# A nanobody against a VbhA antitoxin domain

The target is a bacterial antitoxin VbhA domain-containing protein.

Target sequence: MGIKNDIEKFASDHKIALRDYQKSNLRNIEREYDGGKIDKDGVVNKVAFELKKEGRLLSSGEMRELKGKLH

Starting nanobody, numbered sequentially along the chain: QVQLVESGGGLVQAGGSLRLSCAASGRTISSYTVGWFRQAPGKEREFVAAILSGSGSTYYADSVKGRFTISRDNAKNTVYLQMNSLKPEDTAVYYCAAKKGDSGYGRAERYSYWGQGTQVTVSS

This is the structural model for those sequences.
């Protein structure tokens, strides 16, 4: 179970509907993390940017929650 | 429990080649994701290459793509790192490591079993 599943669960828990292109971008983020190119802070920043594209601005608390859910 | 022993390191001129071996005992190596990591003095350990369990899909750090090739010989229970076109910046202690599962293949903290390391020195 990879961090893409963790991110998708976070989105579901917060009632965030992910577009297909965002799901594709989550695969890219997962590959970067798995390959060691980014750390968990990098994941959170990239996810926050991704959600902003569709108008969802994560709070600082939500960003910390997301980070805590990443395995 | 798998045990890993690296070999094949040494001194080589820039532009030269070396083949590292990671011999496994105790368990079948193909059931593990196997990664090569390297650490130069004063630097953090960095990902070099991985071969995933089962399928044998391979991944490489950008700095070694096109020059290094990871492979697996199941009959010899051994993973290899073929290093071509070596550069002085490839100088490091090279470690092989094994983990279950394919996620995090480039993250050293995800690996449970580690070899002792083998020194590679590339002179200009």
């Amino acid at each position: 179970m990879g961090i893409k599943n963790d991110i998708e669960k976070f989105a579901s828990d917060h009632k965030i509907a992910l577009r297909d292109y965002q799901k594709s971008n989550l695969r890219n983020i997962e590959r970067e993390y798995d390959g060691g190119k980014i750390d968990k802070d990098g994941v959170v920043n990239k996810v926050a940017f991704e959600l902003k594209k569709e108008g969802r601005l994560l709070s600082s608390g939500e960003m910390r929650e997301l980070k805590g859910k990443l395995h | 429990q798998v045990q890993l022993v690296e070999s094949g390191g040494g001194l080589v001129q820039a532009g030269g080649s070396l083949r590292l071996s990671c011999a496994a005992s105790g368990r079948t190596i193909s059931s593990y994701t196997v990664g090569w990591f390297r650490q130069a003095p004063g630097k953090e350990r960095e990902f070099v290459a991985a071969i995933l369990s089962g399928s044998g899909s391979t991944y490489y750090a950008d700095s070694v793509k096109g020059r290094f090739t990871i492979s697996r010989d199941n009959a010899k229970n051994t993973v290899y790192l073929q290093m071509n076109s070596l550069k002085p910046e490839d100088t490091a202690v090279y470690y092989c490591a094994a983990k279950k599962g394919d996620s995090g293949y480039g993250r050293a903290e995800r690996y449970s079993y580690w070899g002792q390391g083998t020194q590679v020195t590339v002179s200009s």

All structures and changes in binding described here come from computation, not from measurement.

## CDR3 around the target's Asp34

What happens with serine in place of Gly106, in the nanobody's CDR3? The mutant comes out far behind in the prediction. In the starting design, our template, Gly106 makes a backbone-to-backbone hydrogen bond with the target's Asp34. With serine, the complex cannot be modelled reliably, suggesting that even a small side chain is hard to accommodate.

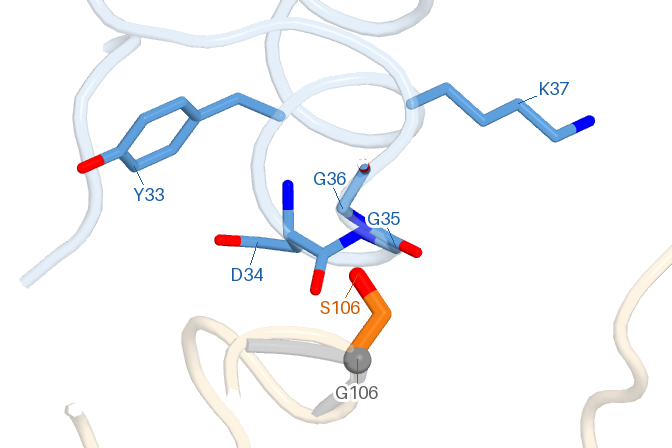
Serine in place of Gly106, overlaid on the template's pose near Asp34 and Gly35, with the old side chain gray, the new one orange and target residues blue. Dashes in these pictures mark polar contacts in a single prediction; the description keeps to bonds found in a majority of the models.

How does arginine in place of Gly106 fare? It is computed to be strongly unfavorable. A positive charge might seem a good partner for the target's Asp34, but no dependable pose emerges. Glycine's backbone bond may require a close approach that leaves no room for arginine.

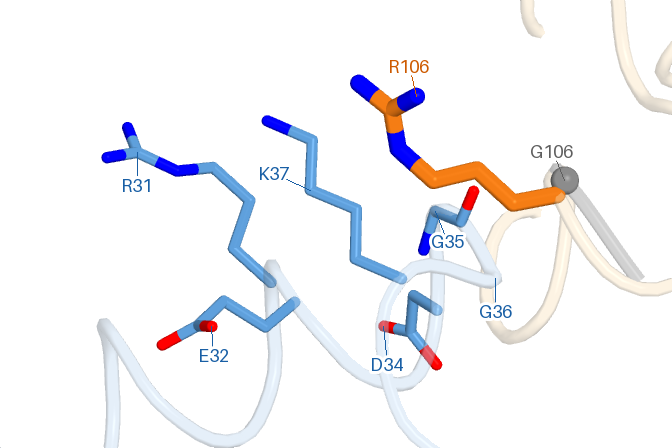
Arginine in place of Gly106, overlaid on the template's pose near target residues Arg31, Asp34 and Lys37.

What about tyrosine in place of Gly104, two positions earlier? Predicted affinity is higher, and this mutant becomes the template. Glycine offers only a backbone hydrogen bond to the target's Asp34. Tyrosine keeps it, rests against the target's Tyr33 and adds a hydrogen bond to the backbone of the target's His71. An aromatic ring tipped with a hydroxyl suits a site offering both a surface to cover and a polar partner.

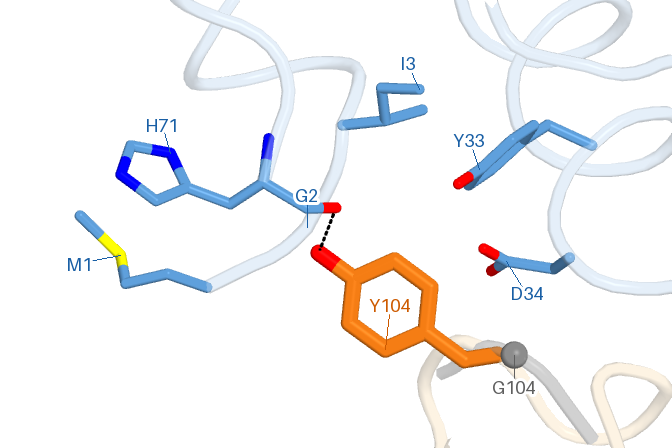
Tyrosine in place of Gly104, with target residues Tyr33, Asp34 and His71.

What does lysine in place of Ser103 do next door? The swap is computed to be favorable and joins Tyr104 in the template. Serine only grazes the target's Met1, Gly2 and Asp34. Lysine lies along the target's Met1, Gly2 and Glu30 and forms a salt bridge with that glutamate. Its length and positive tip probably both help.

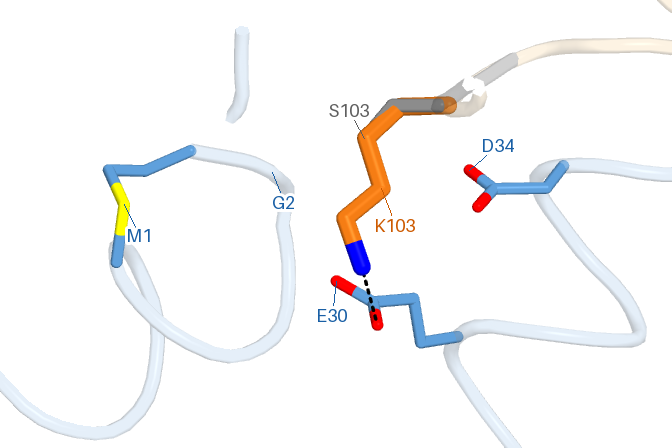
Lysine in place of Ser103, with target residues Met1, Gly2, Glu30 and Asp34.

How does this template respond to aspartate in place of Gly106? Predicted affinity is much lower. Where glycine bonds to the backbone of the target's Asp34, aspartate yields no trustworthy arrangement. Repulsion between the two acids could contribute, but neutral and positive side chains also fare badly, pointing to shape as the shared problem.

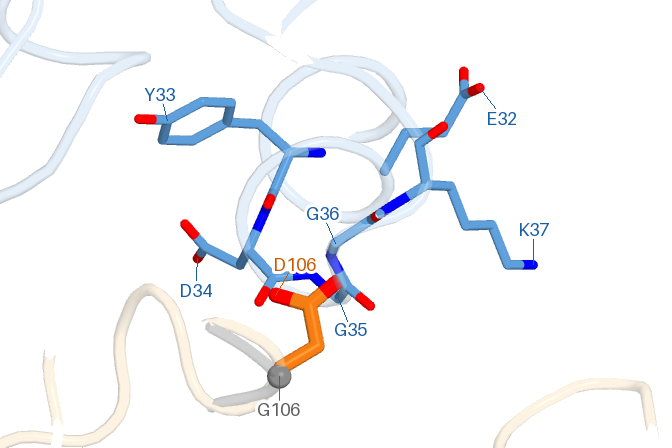
Aspartate in place of Gly106, overlaid on the template's pose near target residues Glu32, Asp34 and Lys37.

## CDR2 and CDR3 along the target's helix

What follows from lysine in place of Tyr59, in CDR2? This mutant comes out behind in the prediction. Tyrosine hydrogen-bonds to the target's Arg31, whereas lysine finds no lasting contact, and the nanobody's Tyr104 also loses its backbone bond to the target's Asp34. A positive charge near Arg31 may be unwelcome enough to disturb the neighboring loop.

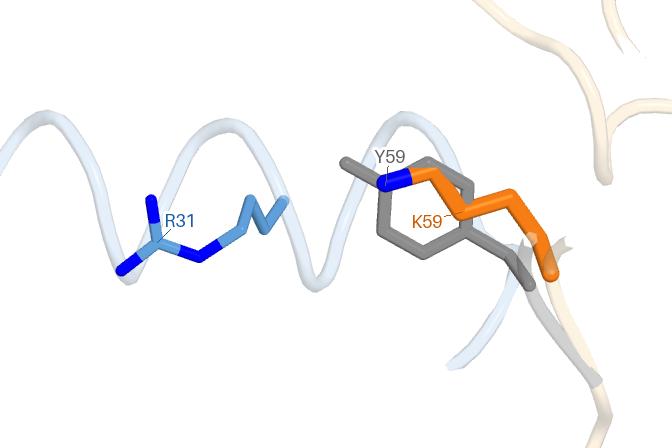
Lysine in place of Tyr59, with the target's Arg31.

Back in CDR3, what is the effect of arginine in place of Tyr104? Predicted affinity is lower. Arginine preserves the backbone bond to the target's Asp34 and hydrogen-bonds to the backbones of the target's Met1 and His71, but gives up the packing against its Tyr33. Those polar contacts apparently do not make up for the ring.

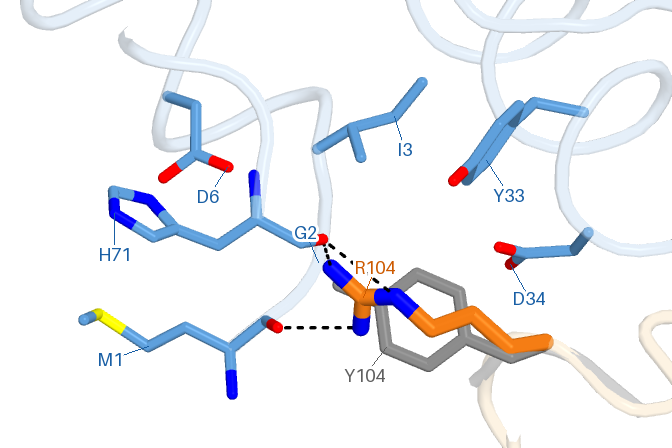
Arginine in place of Tyr104, with target residues Met1, Tyr33, Asp34 and His71.

And glycine in place of Tyr104, now that Lys103 is present? The mutant falls far behind in the prediction. The backbone bond to the target's Asp34 survives, but nothing at this position covers the target's Tyr33, which supports the idea that the ring's packing matters.

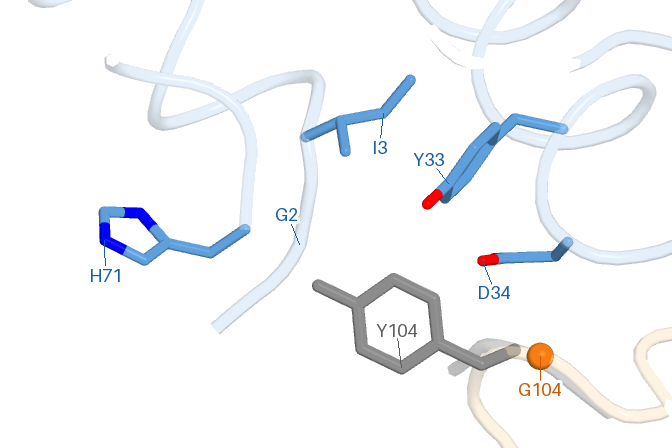
Glycine in place of Tyr104, with target residues Tyr33, Asp34 and His71.

## CDR3 at the helix end and the adjoining target loop

How does tryptophan in place of Tyr105 compare? It comes out ahead in the prediction and is carried into the template. Both residues lie against the target's Asp34 and Gly35 and bond backbone to backbone with Asp34. The larger indole ring also reaches the target's Arg31, while the nanobody's Arg107 gains contact with the target's Gly36. A broader ring seems to cover the helix end more fully.

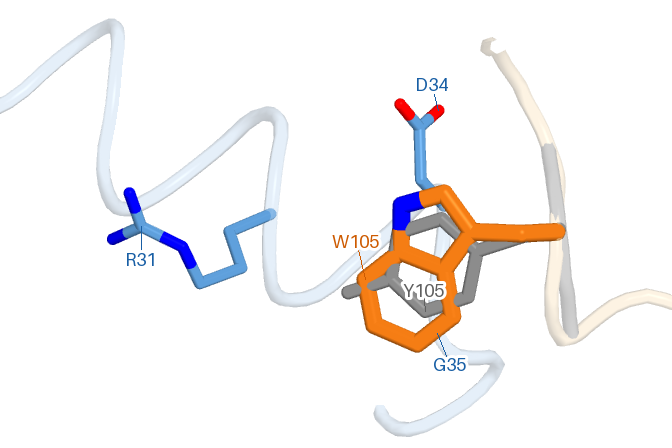
Tryptophan in place of Tyr105, with target residues Arg31, Asp34 and Gly35.

What happens with glutamate in place of Arg107? The swap is computed to be highly unfavorable. Arginine hydrogen-bonds to the backbones of the target's Tyr33 and Ile38 and presses against its Tyr33 and Gly36. With glutamate, the pose becomes uncertain. A carboxylate cannot donate hydrogen bonds to backbone carbonyls as arginine can, and the target's nearby Asp34 and Asp39 may repel it.

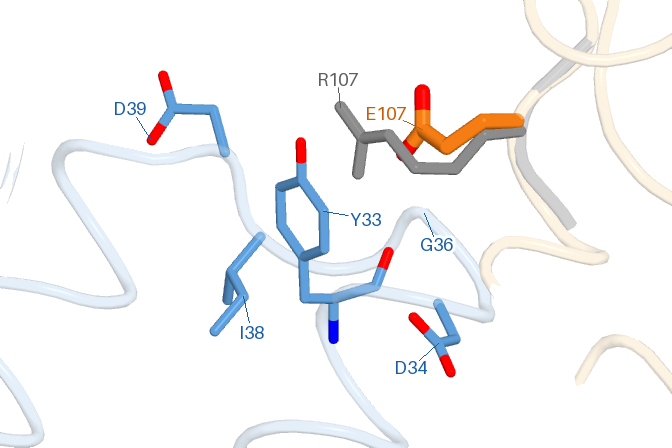
Glutamate in place of Arg107, overlaid on the template's pose near target residues Tyr33, Asp34, Ile38 and Asp39.

What about asparagine in place of Trp105? Predicted affinity drops sharply, and no reliable complex is found. Asparagine could in principle make the same backbone bond to the target's Asp34, so the likelier loss is tryptophan's broad coverage of the target's Arg31, Asp34 and Gly35.

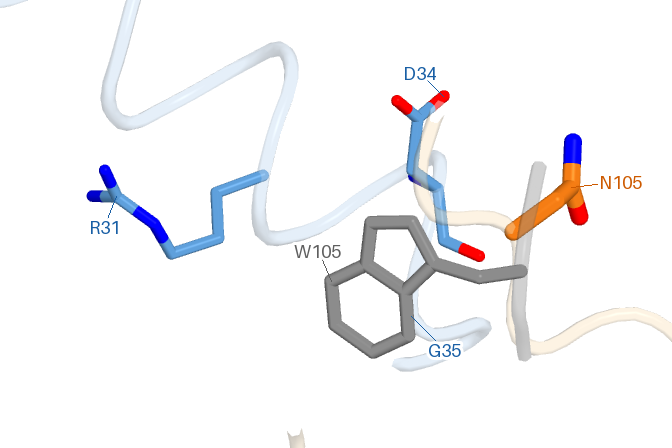
Asparagine in place of Trp105, overlaid on the template's pose near target residues Arg31, Asp34 and Gly35.

Where does leucine in place of Arg107 leave the design? It ends up far behind in the prediction. Leucine still touches the target's Tyr33, but loses the contact with Gly36 and the hydrogen bonds to the Tyr33 and Ile38 backbones. Since this swap adds no negative charge, arginine's own reach and hydrogen bonding appear to be important.

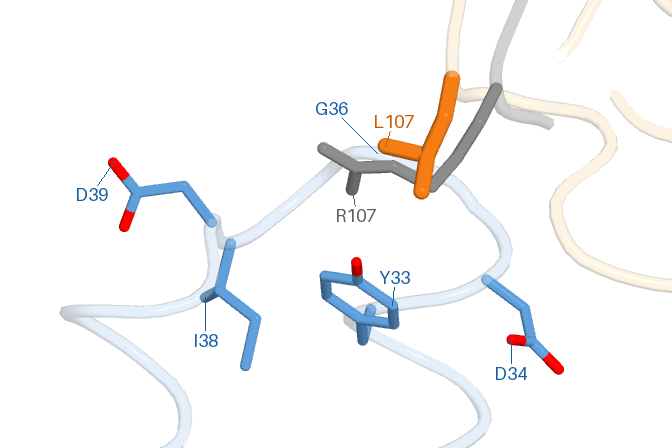
Leucine in place of Arg107, with target residues Tyr33, Gly36 and Ile38.

How does phenylalanine in place of Trp105 perform? It is computed to be unfavorable. The smaller ring keeps the backbone bond to the target's Asp34 and the packing on Asp34 and Gly35, but no longer reaches Arg31, which the nanobody's Tyr59 now leans on. The nanobody's Arg107 also loses contact with the target's Gly36, and its Arg110 loses a hydrogen bond to the target's Tyr33. Ring size may therefore influence how the whole loop sits.

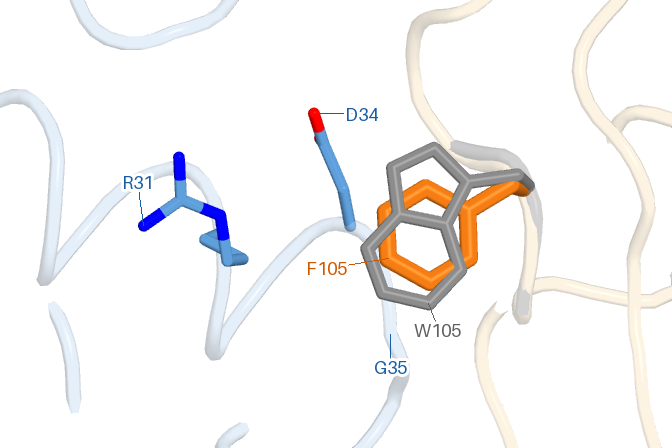
Phenylalanine in place of Trp105, with target residues Arg31, Asp34 and Gly35.

With Trp105 in the template, what does glycine in place of Tyr104 do? Predicted affinity is lower, though by less than in the earlier setting. The backbone bond to the target's Asp34 remains, while the packing on its Tyr33 and the bond to its His71 disappear. The nanobody's Lys103 settles against Asp34, which, along with the tryptophan, may cushion the loss.

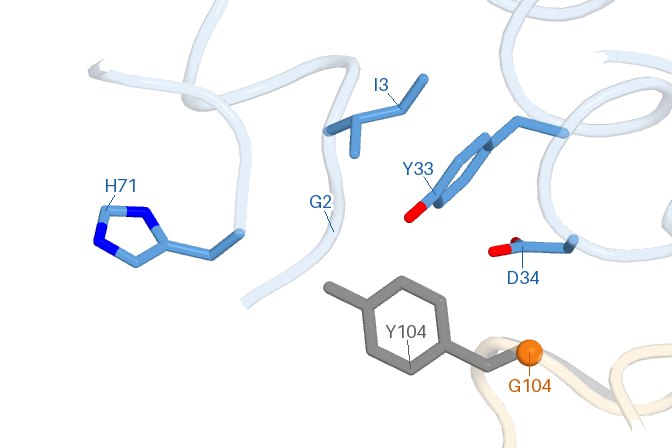
Glycine in place of Tyr104 in the Trp105 template, with target residues Tyr33, Asp34 and His71.

What is the result of isoleucine in place of Gly106? The mutant trails far behind in the prediction. Glycine's backbone pairing with the target's Asp34 gives way to an unresolved pose, so a hydrophobic side chain seems no easier to fit than a polar one.

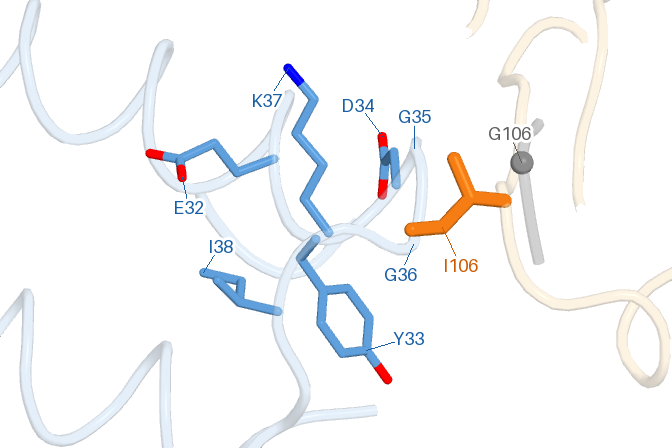
Isoleucine in place of Gly106, overlaid on the template's pose near target residues Asp34, Gly35 and Gly36.

And proline in place of Gly106? It is computed to be very unfavorable, again without a credible pose. Proline restricts the backbone and lacks an amide hydrogen, either of which could upset the pairing with the target's Asp34. Taken together, the swaps here suggest a need for glycine's small size or its unusual backbone freedom.

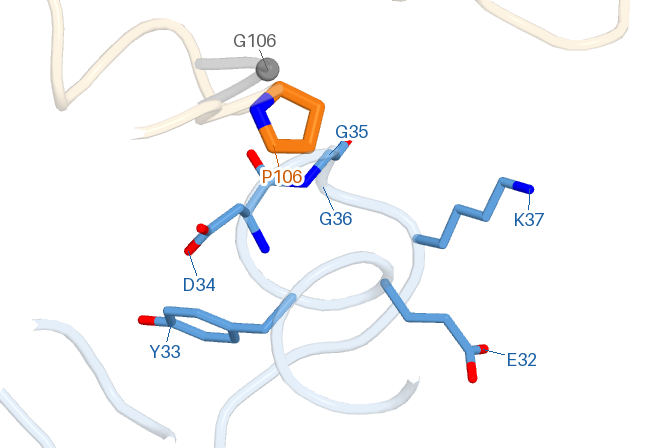
Proline in place of Gly106, overlaid on the template's pose near target residues Tyr33, Asp34 and Gly35.

## CDR2 beside the target's Arg31

What does asparagine in place of Tyr59 change? Predicted affinity is about the same, and the template keeps tyrosine. By now Tyr59 only brushes the target's Arg31, and asparagine makes no steady contact, so there is little to lose. Lysine's earlier setback could reflect its charge or the hydrogen bond that Tyr59 made in that template.

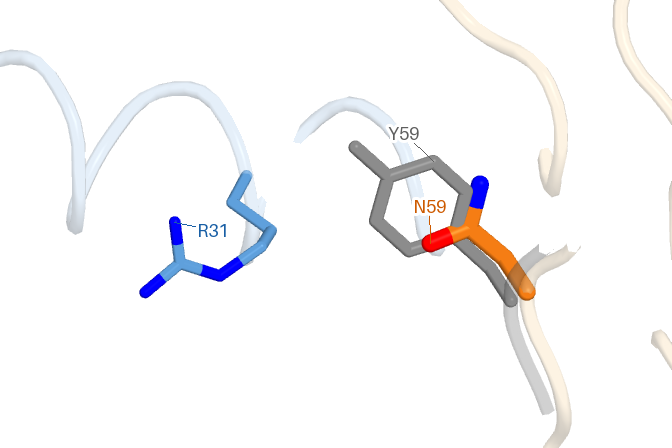
Asparagine in place of Tyr59, with the target's Arg31.

## What the target asks of a binder

The best design carries Lys103, Tyr104 and Trp105. It comes out far ahead of the starting nanobody in the prediction, with a confidently modelled interface.

Final sequence: QVQLVESGGGLVQAGGSLRLSCAASGRTISSYTVGWFRQAPGKEREFVAAILSGSGSTYYADSVKGRFTISRDNAKNTVYLQMNSLKPEDTAVYYCAAKKGDKYWGRAERYSYWGQGTQVTVSS

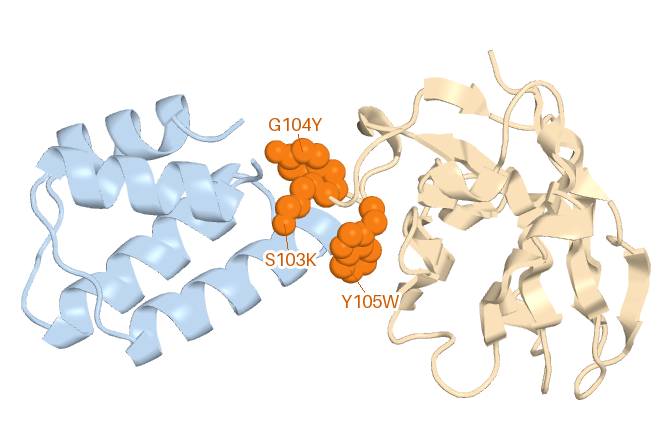
The whole final complex, with the target pale blue, the nanobody pale orange and the side chains that differ from the start as orange spheres.

The predictions favor a CDR3 whose backbone, at positions 104 to 106, hydrogen-bonds to the target's Asp34. Around that anchor they favor lysine at 103 to pair with the target's Glu30, tyrosine at 104 to meet its Tyr33 and His71, and tryptophan at 105 to span its Arg31, Asp34 and Gly35. Position 106 is best left as glycine, and 107 as arginine, which bonds to the target's backbone at Tyr33 and Ile38.

The nanobody's Arg110 bonds to the target's Tyr33 and His71, and its framework Asp62 forms a salt bridge with the target's Lys37, which also lies near the like-charged framework Lys65. These nanobody positions are untested, so their worth is unknown.

The predictions count against every replacement tried at 106, losing the ring at 104, shrinking it at 105, an acidic or purely hydrophobic residue at 107, and lysine at 59.